Interviewer: The target is a peptidase from Flavobacteriales: MPTLFLPLIVLLLIFNNQYTEISSKDYSKFHKEAKQFCNQNDMSQDYYFLIDLSVHSGKNRFFVYDFAQNKILMQNLVTHGACDVFEDNLEKYHKTKFDSRVDSHCSMKGKFKIGNRDVSSWGINVKYWLHGLENTNKTAEERVVVLHSWSKVSDKEIYPLYSPLSWGCSAVSNAFMEKLDGKLKATQKPVLLWIIE

The starting minibinder is: SALAGRKGLNLEELKEEKEKAEQALEEATTNEERKKIIKDFVKLVRVNKDQVSIADQEDLVMEFMVVLFIIELEDALQ

Backbone model:
């Protein structure tokens, strides 16, 4: 393990993440559409996951929305795809690029069905397979796109710093994944994950 | 020899190359050297993509993505 990045990781953690606020963006149209979609497709009508990748990766952009309470129950950080690591610029951190082609390593947008729980090499060793429901994400299973956790993802906002990039998967903090796993294991019907820009 | 000529590596061989890259990163004295080491290893994984699953490819590269992130942040702060 390279040792040079440990001091920088400590510096990143000194930002006061405990003052993270609930997002001020209005997602009500997405929540209404998600509820209708889940009803029409025999998916869980208890809650859904919304990821807004237009938001800076150092801010909360993964939301768990409860349909009955009409509120966000919890929120946290999530990675986005690197696409081409060989580009010598920082735009890959600033702006999420979407590309569903196999081997793009970009993010994919659209509605997913959260599938089977499985063992991951990362984080708390839990992953969930993601099944794309739209043309923009039909290749999710072929690309092995999953929801999992990773120890390098913070469980508090680090803005203006960025979360690390992934190779296209949605990775969250270990602490957040424990909460998500708890909810998913207790849910009988498939849960919607919706990734927007 | 060229990095592209290293096709046909299986997962265990790629893990051995990862270990060599990690050792090289510990010995590197400049961020330019570290970036090259990381990018060369990521390219090696990509040219062998048909030999390993996409999940294994991610497992091989993700820690290096963090190191690359740190280096790129350091460059931006200067």
């Amino acid at each position: 393990m390279p040792t040079l990045f440990l001091p920088l990781i400590v510096l990143l953690l000194i930002f006061n993440n405990q003052y993270t606020e609930i997002s001020s963006k209005d997602y009500s149209k997405f929540h209404k559409e998600a509820k209708q979609f889940c009803n029409q497709n025999d998916m869980s009508q208890d809650y859904y996951f919304l990821i807004d990748l237009s938001v800076h990766s150092g801010k909360n952009r993964f939301f768990v929305y409860d349909f009955a309470q009409n509120k966000i129950l919890m929120q946290n950080l999530v990675t986005h795809g690197a696409c081409d690591v060989f580009e010598d610029n920082l735009e890959k951190y600033h702006k999420t690029k979407f590309d569903s082609r196999v081997d793009s390593h970009c993010s994919m947008k659209g509605k997913f069905k959260i599938g089977n729980r499985d063992v991951s090499s990362w984080g708390i060793n839990v992953k969930y397979w993601l099944h794309g429901l739209e043309n923009t994400n039909k290749t999710a299973e072929e690309r092995v796109v999953v929801l999992h956790s990773w120890s390098k993802v913070s469980d508090k906002e680090i803005y203006p710093l960025y979360s690390p990039l992934s190779w296209g998967c949605s990775a969250v903090s270990n602490a957040f994944m424990e909460k998500l796993d708890g909810k998913l294991k207790a849910t009988q019907k498939p849960v919607l994950l919706w990734i927007i820009e | 020899s060229a990095l592209a000529g290293r096709k046909g590596l299986n997962l265990e061989e790629l893990k051995e190359e990862k270990e060599k890259a990690e050792q090289a990163l510990e010995e590197a004295t400049t961020n330019e050297e570290r970036k090259k080491i990381i990018k060369d290893f990521v390219k090696l994984v990509r040219v062998n993509k048909d030999q390993v699953s996409i999940a294994d490819q991610e497992d091989l590269v993700m820690e290096f993505m963090v190191v690359l992130f740190i280096i790129e942040l350091e460059d931006a702060l200067q």

Designer: All structures and binding effects here are computed rather than measured, and may be mistaken.

Interviewer: In the binder's third helix, F69 rests against target Y93 and Y162. What does F69H do to complex formation?

Designer: Formation is predicted to be strongly favoured, making this the running best. Histidine keeps both contacts, adds target P164 and hydrogen-bonds to the Y162 backbone. A smaller residue that makes a polar contact probably fits this spot better.

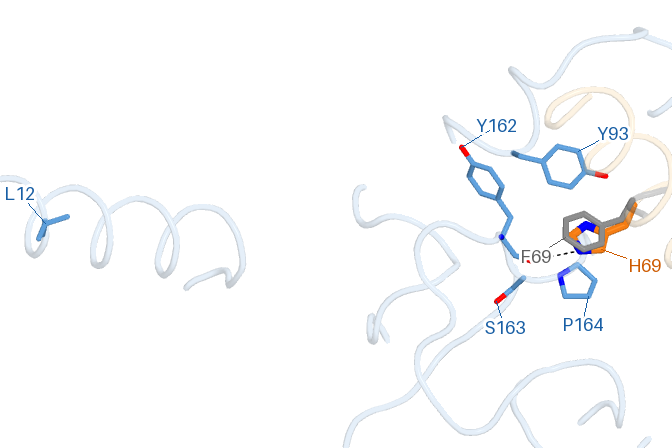
F69H near target Y93, Y162 and P164, with the old side chain gray, the new one orange and target residues blue. The close-ups each come from a single predicted structure, whose polar contacts are dashed; the description keeps to bonds found in a majority of the models.

Interviewer: Binder K39, in the second helix, touches target F86, while binder M62, in the third, meets target W122 and W150. Is complex formation favoured or disfavoured by K39R+M62Q?

Designer: Heavily disfavoured in the prediction, so both are dropped. No reliable bound arrangement emerges. I suspect the loss of methionine against the tryptophans, but this step cannot separate the changes.

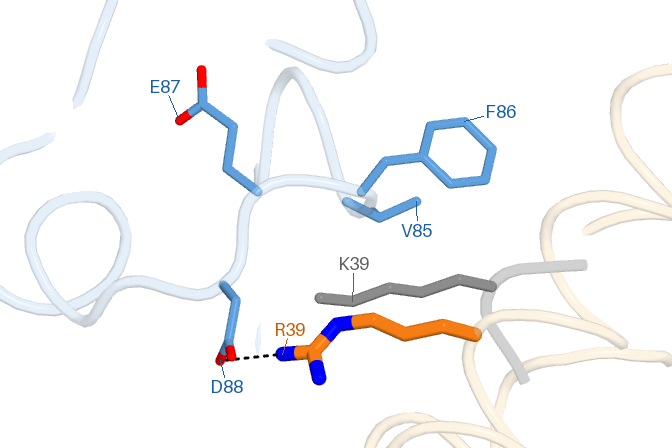
K39R near target V85, F86, E87 and D88.

Interviewer: Binder K43 also touches target F86. Binder E72 forms a salt bridge with target K92, and leans on and hydrogen-bonds to Y93. True or false: K43R+E72Q binds less tightly than the running best.

Designer: True in the prediction, and it is set aside. R43 still touches target F86, but Q72 retains only the hydrogen bond. Losing the charge pair and the packing together may explain the decline, though neither change is isolated.

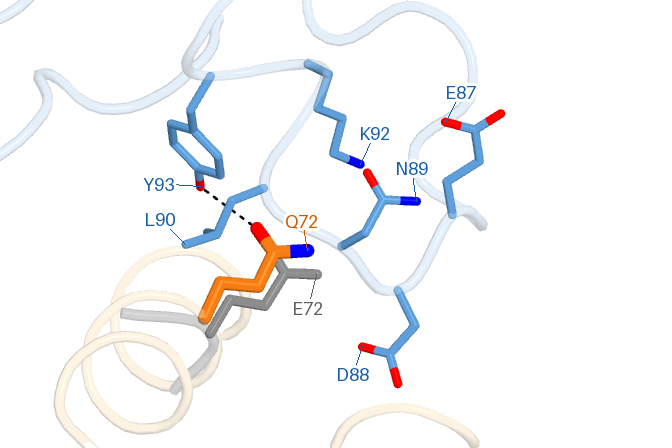
E72Q near target D88, K92 and Y93.

Interviewer: What do you predict for M62Q alone, replacing the methionine against target W122 and W150?

Designer: Complex formation is predicted to be strongly disfavoured, so methionine stays. This change suffices to leave the binder without a credible placement. Glutamine has similar length, but its polar amide is probably a poor partner for two broad aromatic rings.

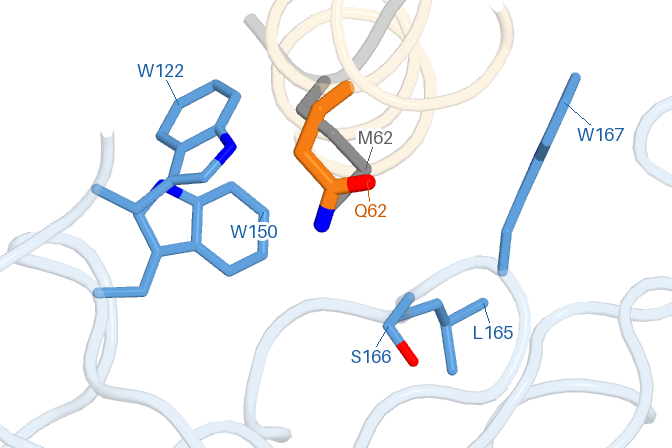
M62Q near target W122, W150 and W167.

Interviewer: Binder E72 engages target K92 and Y93, but also lies near the target's negatively charged D88. Does E72W favour or disfavour the complex?

Designer: Neither, by the prediction, and E72 remains. Tryptophan spreads over target L90, K92, Y93 and L165. That extra packing plausibly makes up for the lost salt bridge and hydrogen bond.

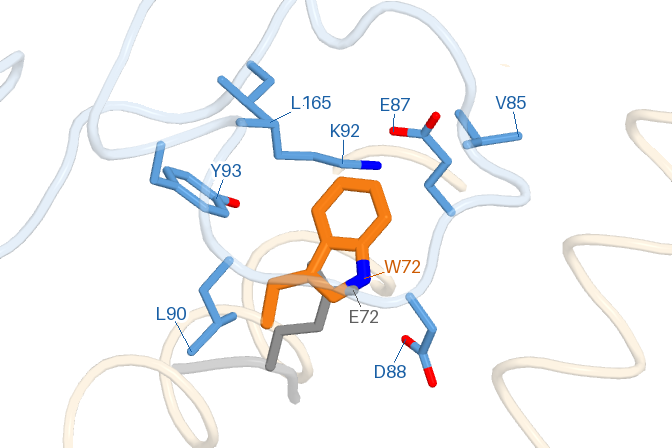
E72W near target L90, K92, Y93 and L165.

Interviewer: Back to binder M62, against target W122 and W150. True or false: M62S binds less tightly than the running best.

Designer: True, predicted binding is far weaker, and serine is rejected. Again there is no dependable bound structure. A short, polar side chain presumably cannot cover the tryptophans as methionine does.

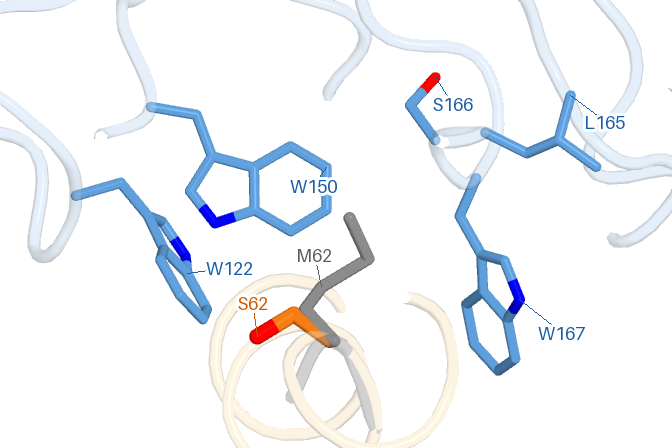
M62S, laid onto the earlier design's pose, near target W122 and W150.

Interviewer: One helical turn along, binder V66 contacts target W150 and K152. Predict the effect of V66G.

Designer: Complex formation is predicted to be favoured, and G66 joins the running best. Glycine only grazes target W150, while binder H69 trades packing against target Y162 for S163. Removing the branched side chain may let the helix settle more comfortably, despite glycine's usual cost to helix stability.

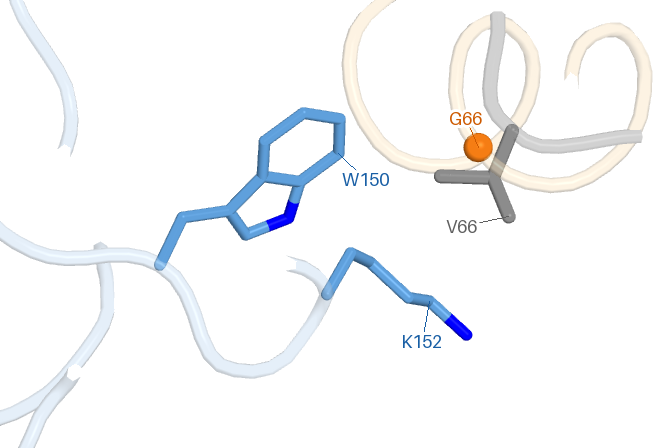
V66G near target W150 and K152.

Interviewer: Binder K39 now touches target F86 and pairs with D88, while binder F41 has no lasting target contact. Is the complex favoured or disfavoured by K39R+F41Y?

Designer: Neither; predicted formation is about the same, and the pair is not kept. R39 preserves those contacts and hydrogen-bonds to the target's V85 backbone, but approaches its positive K92, so gain and repulsion may cancel. Y41 makes no steady contact either.

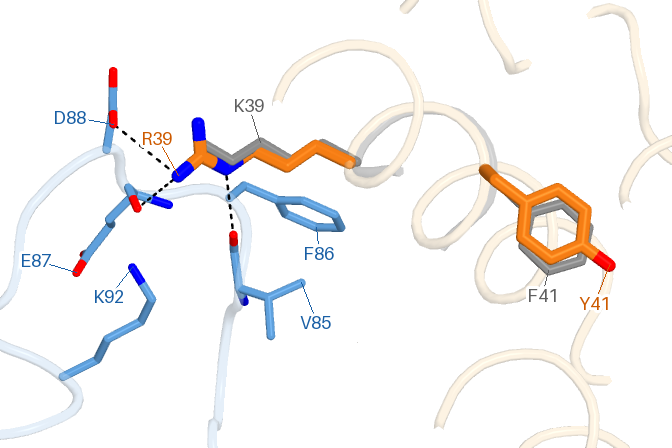
K39R+F41Y with target V85, F86, D88 and K92.

Interviewer: Binder H69 touches target Y93, S163 and P164 and bonds to the Y162 backbone; binder K39 still meets target F86 and D88. True or false: K39R+H69F binds less tightly than the running best.

Designer: True as modelled, so neither carries forward. R39 keeps the salt bridge and adds hydrogen bonds to the target's backbone. F69 lies against all of histidine's partners but loses the hydrogen bond. Given the first step, phenylalanine is the likelier cause.

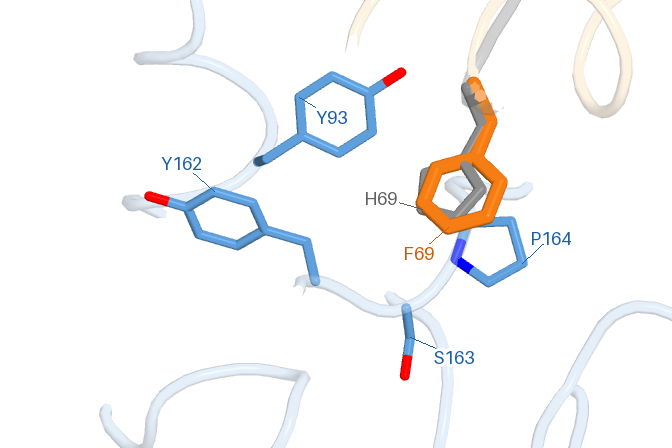
H69F near target Y93, Y162, S163 and P164.

Interviewer: Binder Q57, in the third helix, just brushes target W167, and binder H69 sits by target Y93 and the Y162 loop. What is your prediction for Q57W+H69V?

Designer: Complex formation is expected to be strongly disfavoured, and the running best stands. With no trustworthy placement, there are no contacts to explain it, and this step alone cannot assign blame.

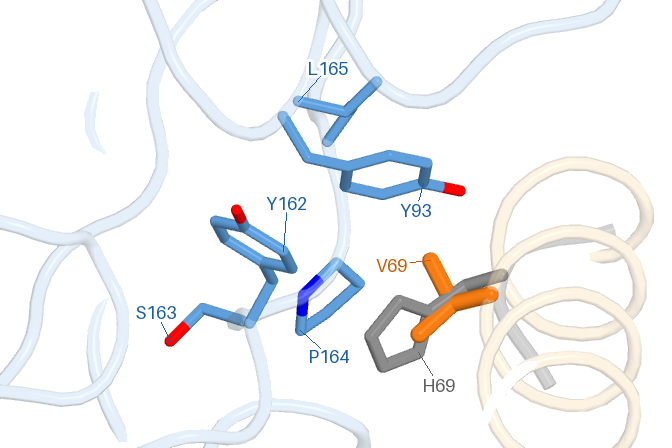
H69V, laid onto the earlier design's pose, near target Y93, Y162 and P164.

Interviewer: In the binder's second helix, E32 lies near target D88, both negative. Does E32I favour or disfavour the complex?

Designer: Neither, as modelled, so E32 stays. Isoleucine removes the like-charge pairing but finds no stable contact. The repulsion is probably minor, perhaps screened by water.

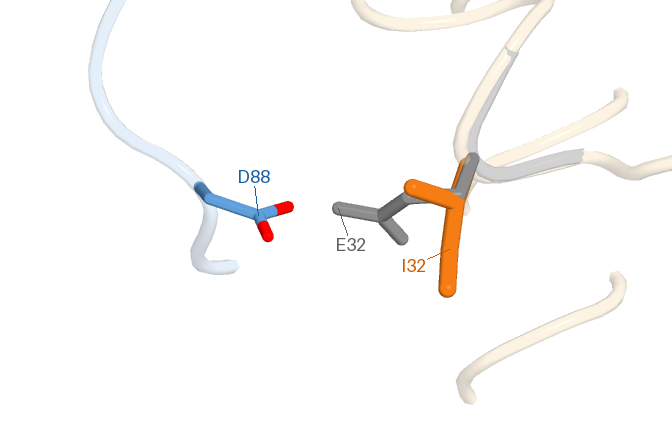
E32I with target D88.

Interviewer: Binder V45, also in the second helix, skims target W167, and binder M62 now lies against target W122, W150 and S166. True or false: V45F+M62L binds less tightly than the running best.

Designer: True; computed binding is much weaker, and both changes are dropped. F45 presses against target W167, and L62 keeps W122 and W150 but loses S166. Binder K39, R46 and K49 also lose their packing against target F86, W167 and D103, respectively. The bulky ring may displace the second helix, or branched leucine may fit less well than flexible methionine; neither change is tested alone.

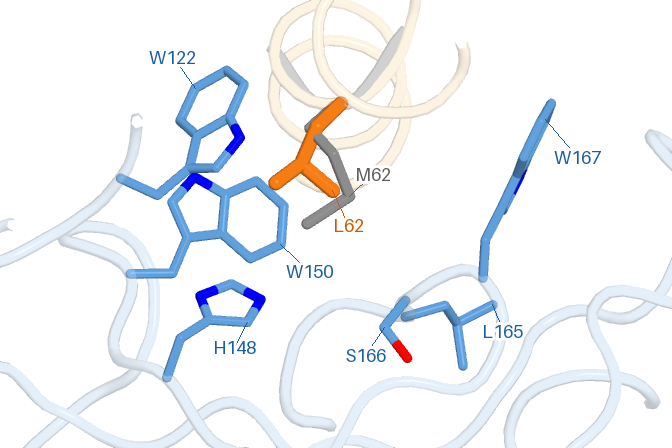
M62L near target W122, W150 and S166.

Interviewer: Now H69V alone, replacing the histidine bonded to the target's Y162 backbone. Predict its effect on complex formation.

Designer: It is predicted to leave formation about the same, and H69 is retained. Valine touches target Y93, Y162 and P164, and its backbone hydrogen-bonds to Y93. A compact residue with a different polar contact apparently serves as well. That implicates Q57W, alone or in combination, in the earlier loss.

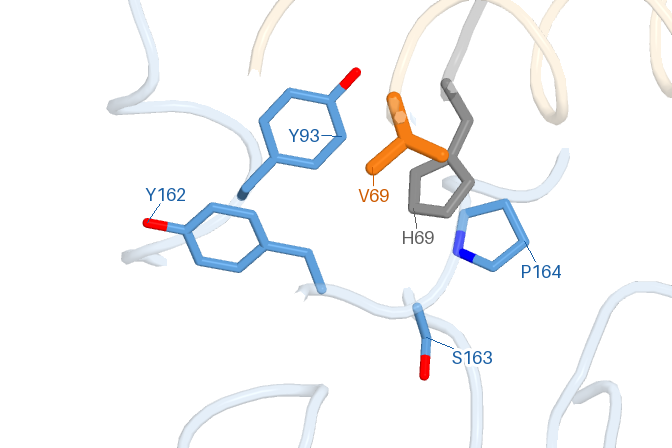
H69V near target Y93, Y162, S163 and P164.

Interviewer: Binder Q57 brushes target W167, and its neighbour E58 lightly touches target W122, H148, W167 and C169. Is complex formation favoured or disfavoured by Q57L+E58I?

Designer: Strongly disfavoured in the prediction, so neither is kept. Both new side chains rest on target W167, but binder R46 loses its contact with that ring, and binder K49 and I54 lose packing against target D103 and R143. The hydrophobic pair may crowd W167 and disturb the contacts around it, though I cannot say which change matters more.

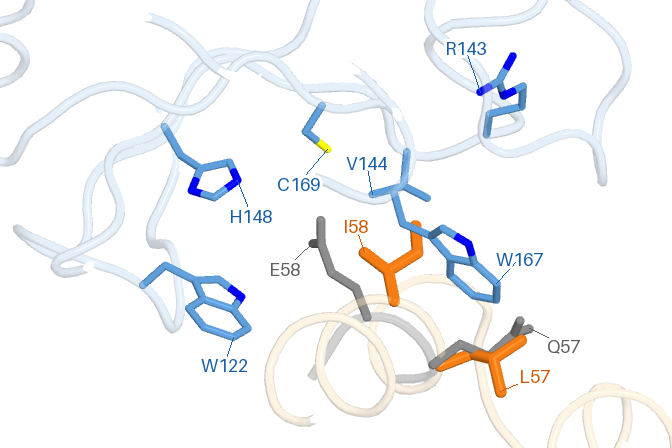
Q57L+E58I near target W122, R143, H148, W167 and C169.

Interviewer: Binder E58 has only those light contacts, and farther along the same helix L73 leans on target Y162. True or false: E58R+L73M binds less tightly than the running best.

Designer: False; it is predicted to bind more tightly, and both changes enter the running best. R58 hydrogen-bonds to the backbone of target R143 and V144 and lies against C169. M73 keeps target Y162 and adds Y93 and L161, which binder L77 now touches too. Arginine can donate hydrogen bonds to backbone carbonyls, and methionine can bend to fit among rings, so either or both may account for the gain.

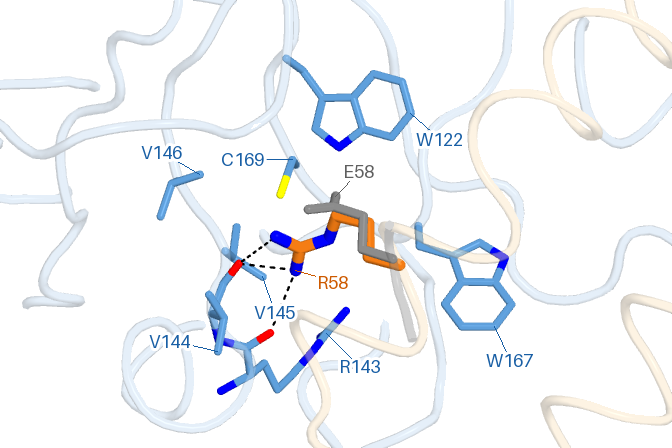
E58R near target R143, V144, W167 and C169.

Interviewer: Binder G66 only grazes target W150 and K152, while binder H69 still meets target Y93, S163 and P164 and bonds to the Y162 backbone. Predict the outcome of G66V+H69F.

Designer: Complex formation is predicted to be strongly disfavoured, so G66 and H69 stay. Valine again sits against target W150 and K152, and phenylalanine gives up the hydrogen bond. Binder R46 and R58 also lose packing against target W167 and C169. Each change undoes an earlier gain, so both probably contribute, perhaps because the added bulk shifts the helix.

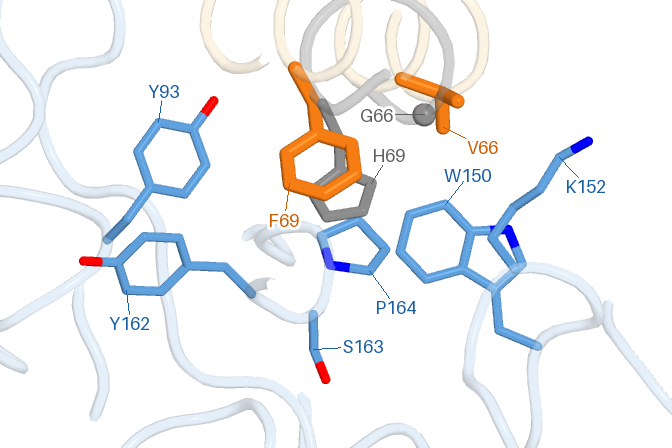
G66V+H69F near target Y93, W150, K152 and Y162.

Interviewer: Which design ranks best overall?

Designer: The one carrying E58R+V66G+F69H+L73M, predicted to bind far better than the start, with a confidently modelled interface: SALAGRKGLNLEELKEEKEKAEQALEEATTNEERKKIIKDFVKLVRVNKDQVSIADQRDLVMEFMGVLHIIEMEDALQ

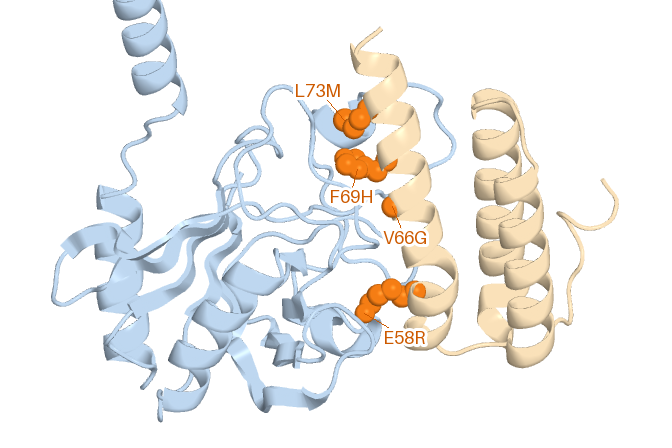
The whole final complex, with the target pale blue, the binder pale orange and the side chains that differ from the start as orange spheres.

Interviewer: What does this target want from a binder?

Designer: Along the binder's third helix, the predictions favour methionine at 62 against target W122 and W150, and glycine over valine at 66. At 69 they prefer histidine to phenylalanine, with compact valine doing about as well as histidine. Arginine at 58, reaching the target's backbone, and methionine at 73, against target Y93, L161 and Y162, are favoured as a pair. Position 72 does about equally well with glutamate pairing with target K92 or with tryptophan packing broadly. From the second helix, binder K35, R46 and K49 pair with target D88, D84 and D103 in the model, while binder K39, K43 and R46 lie against target F86.

The predictions argue most clearly against polar residues at 62. They also disfavour the variants that put larger or more hydrophobic side chains at 45, 57 or 58, around target W167, although those changes always come in pairs, so their separate costs remain uncertain.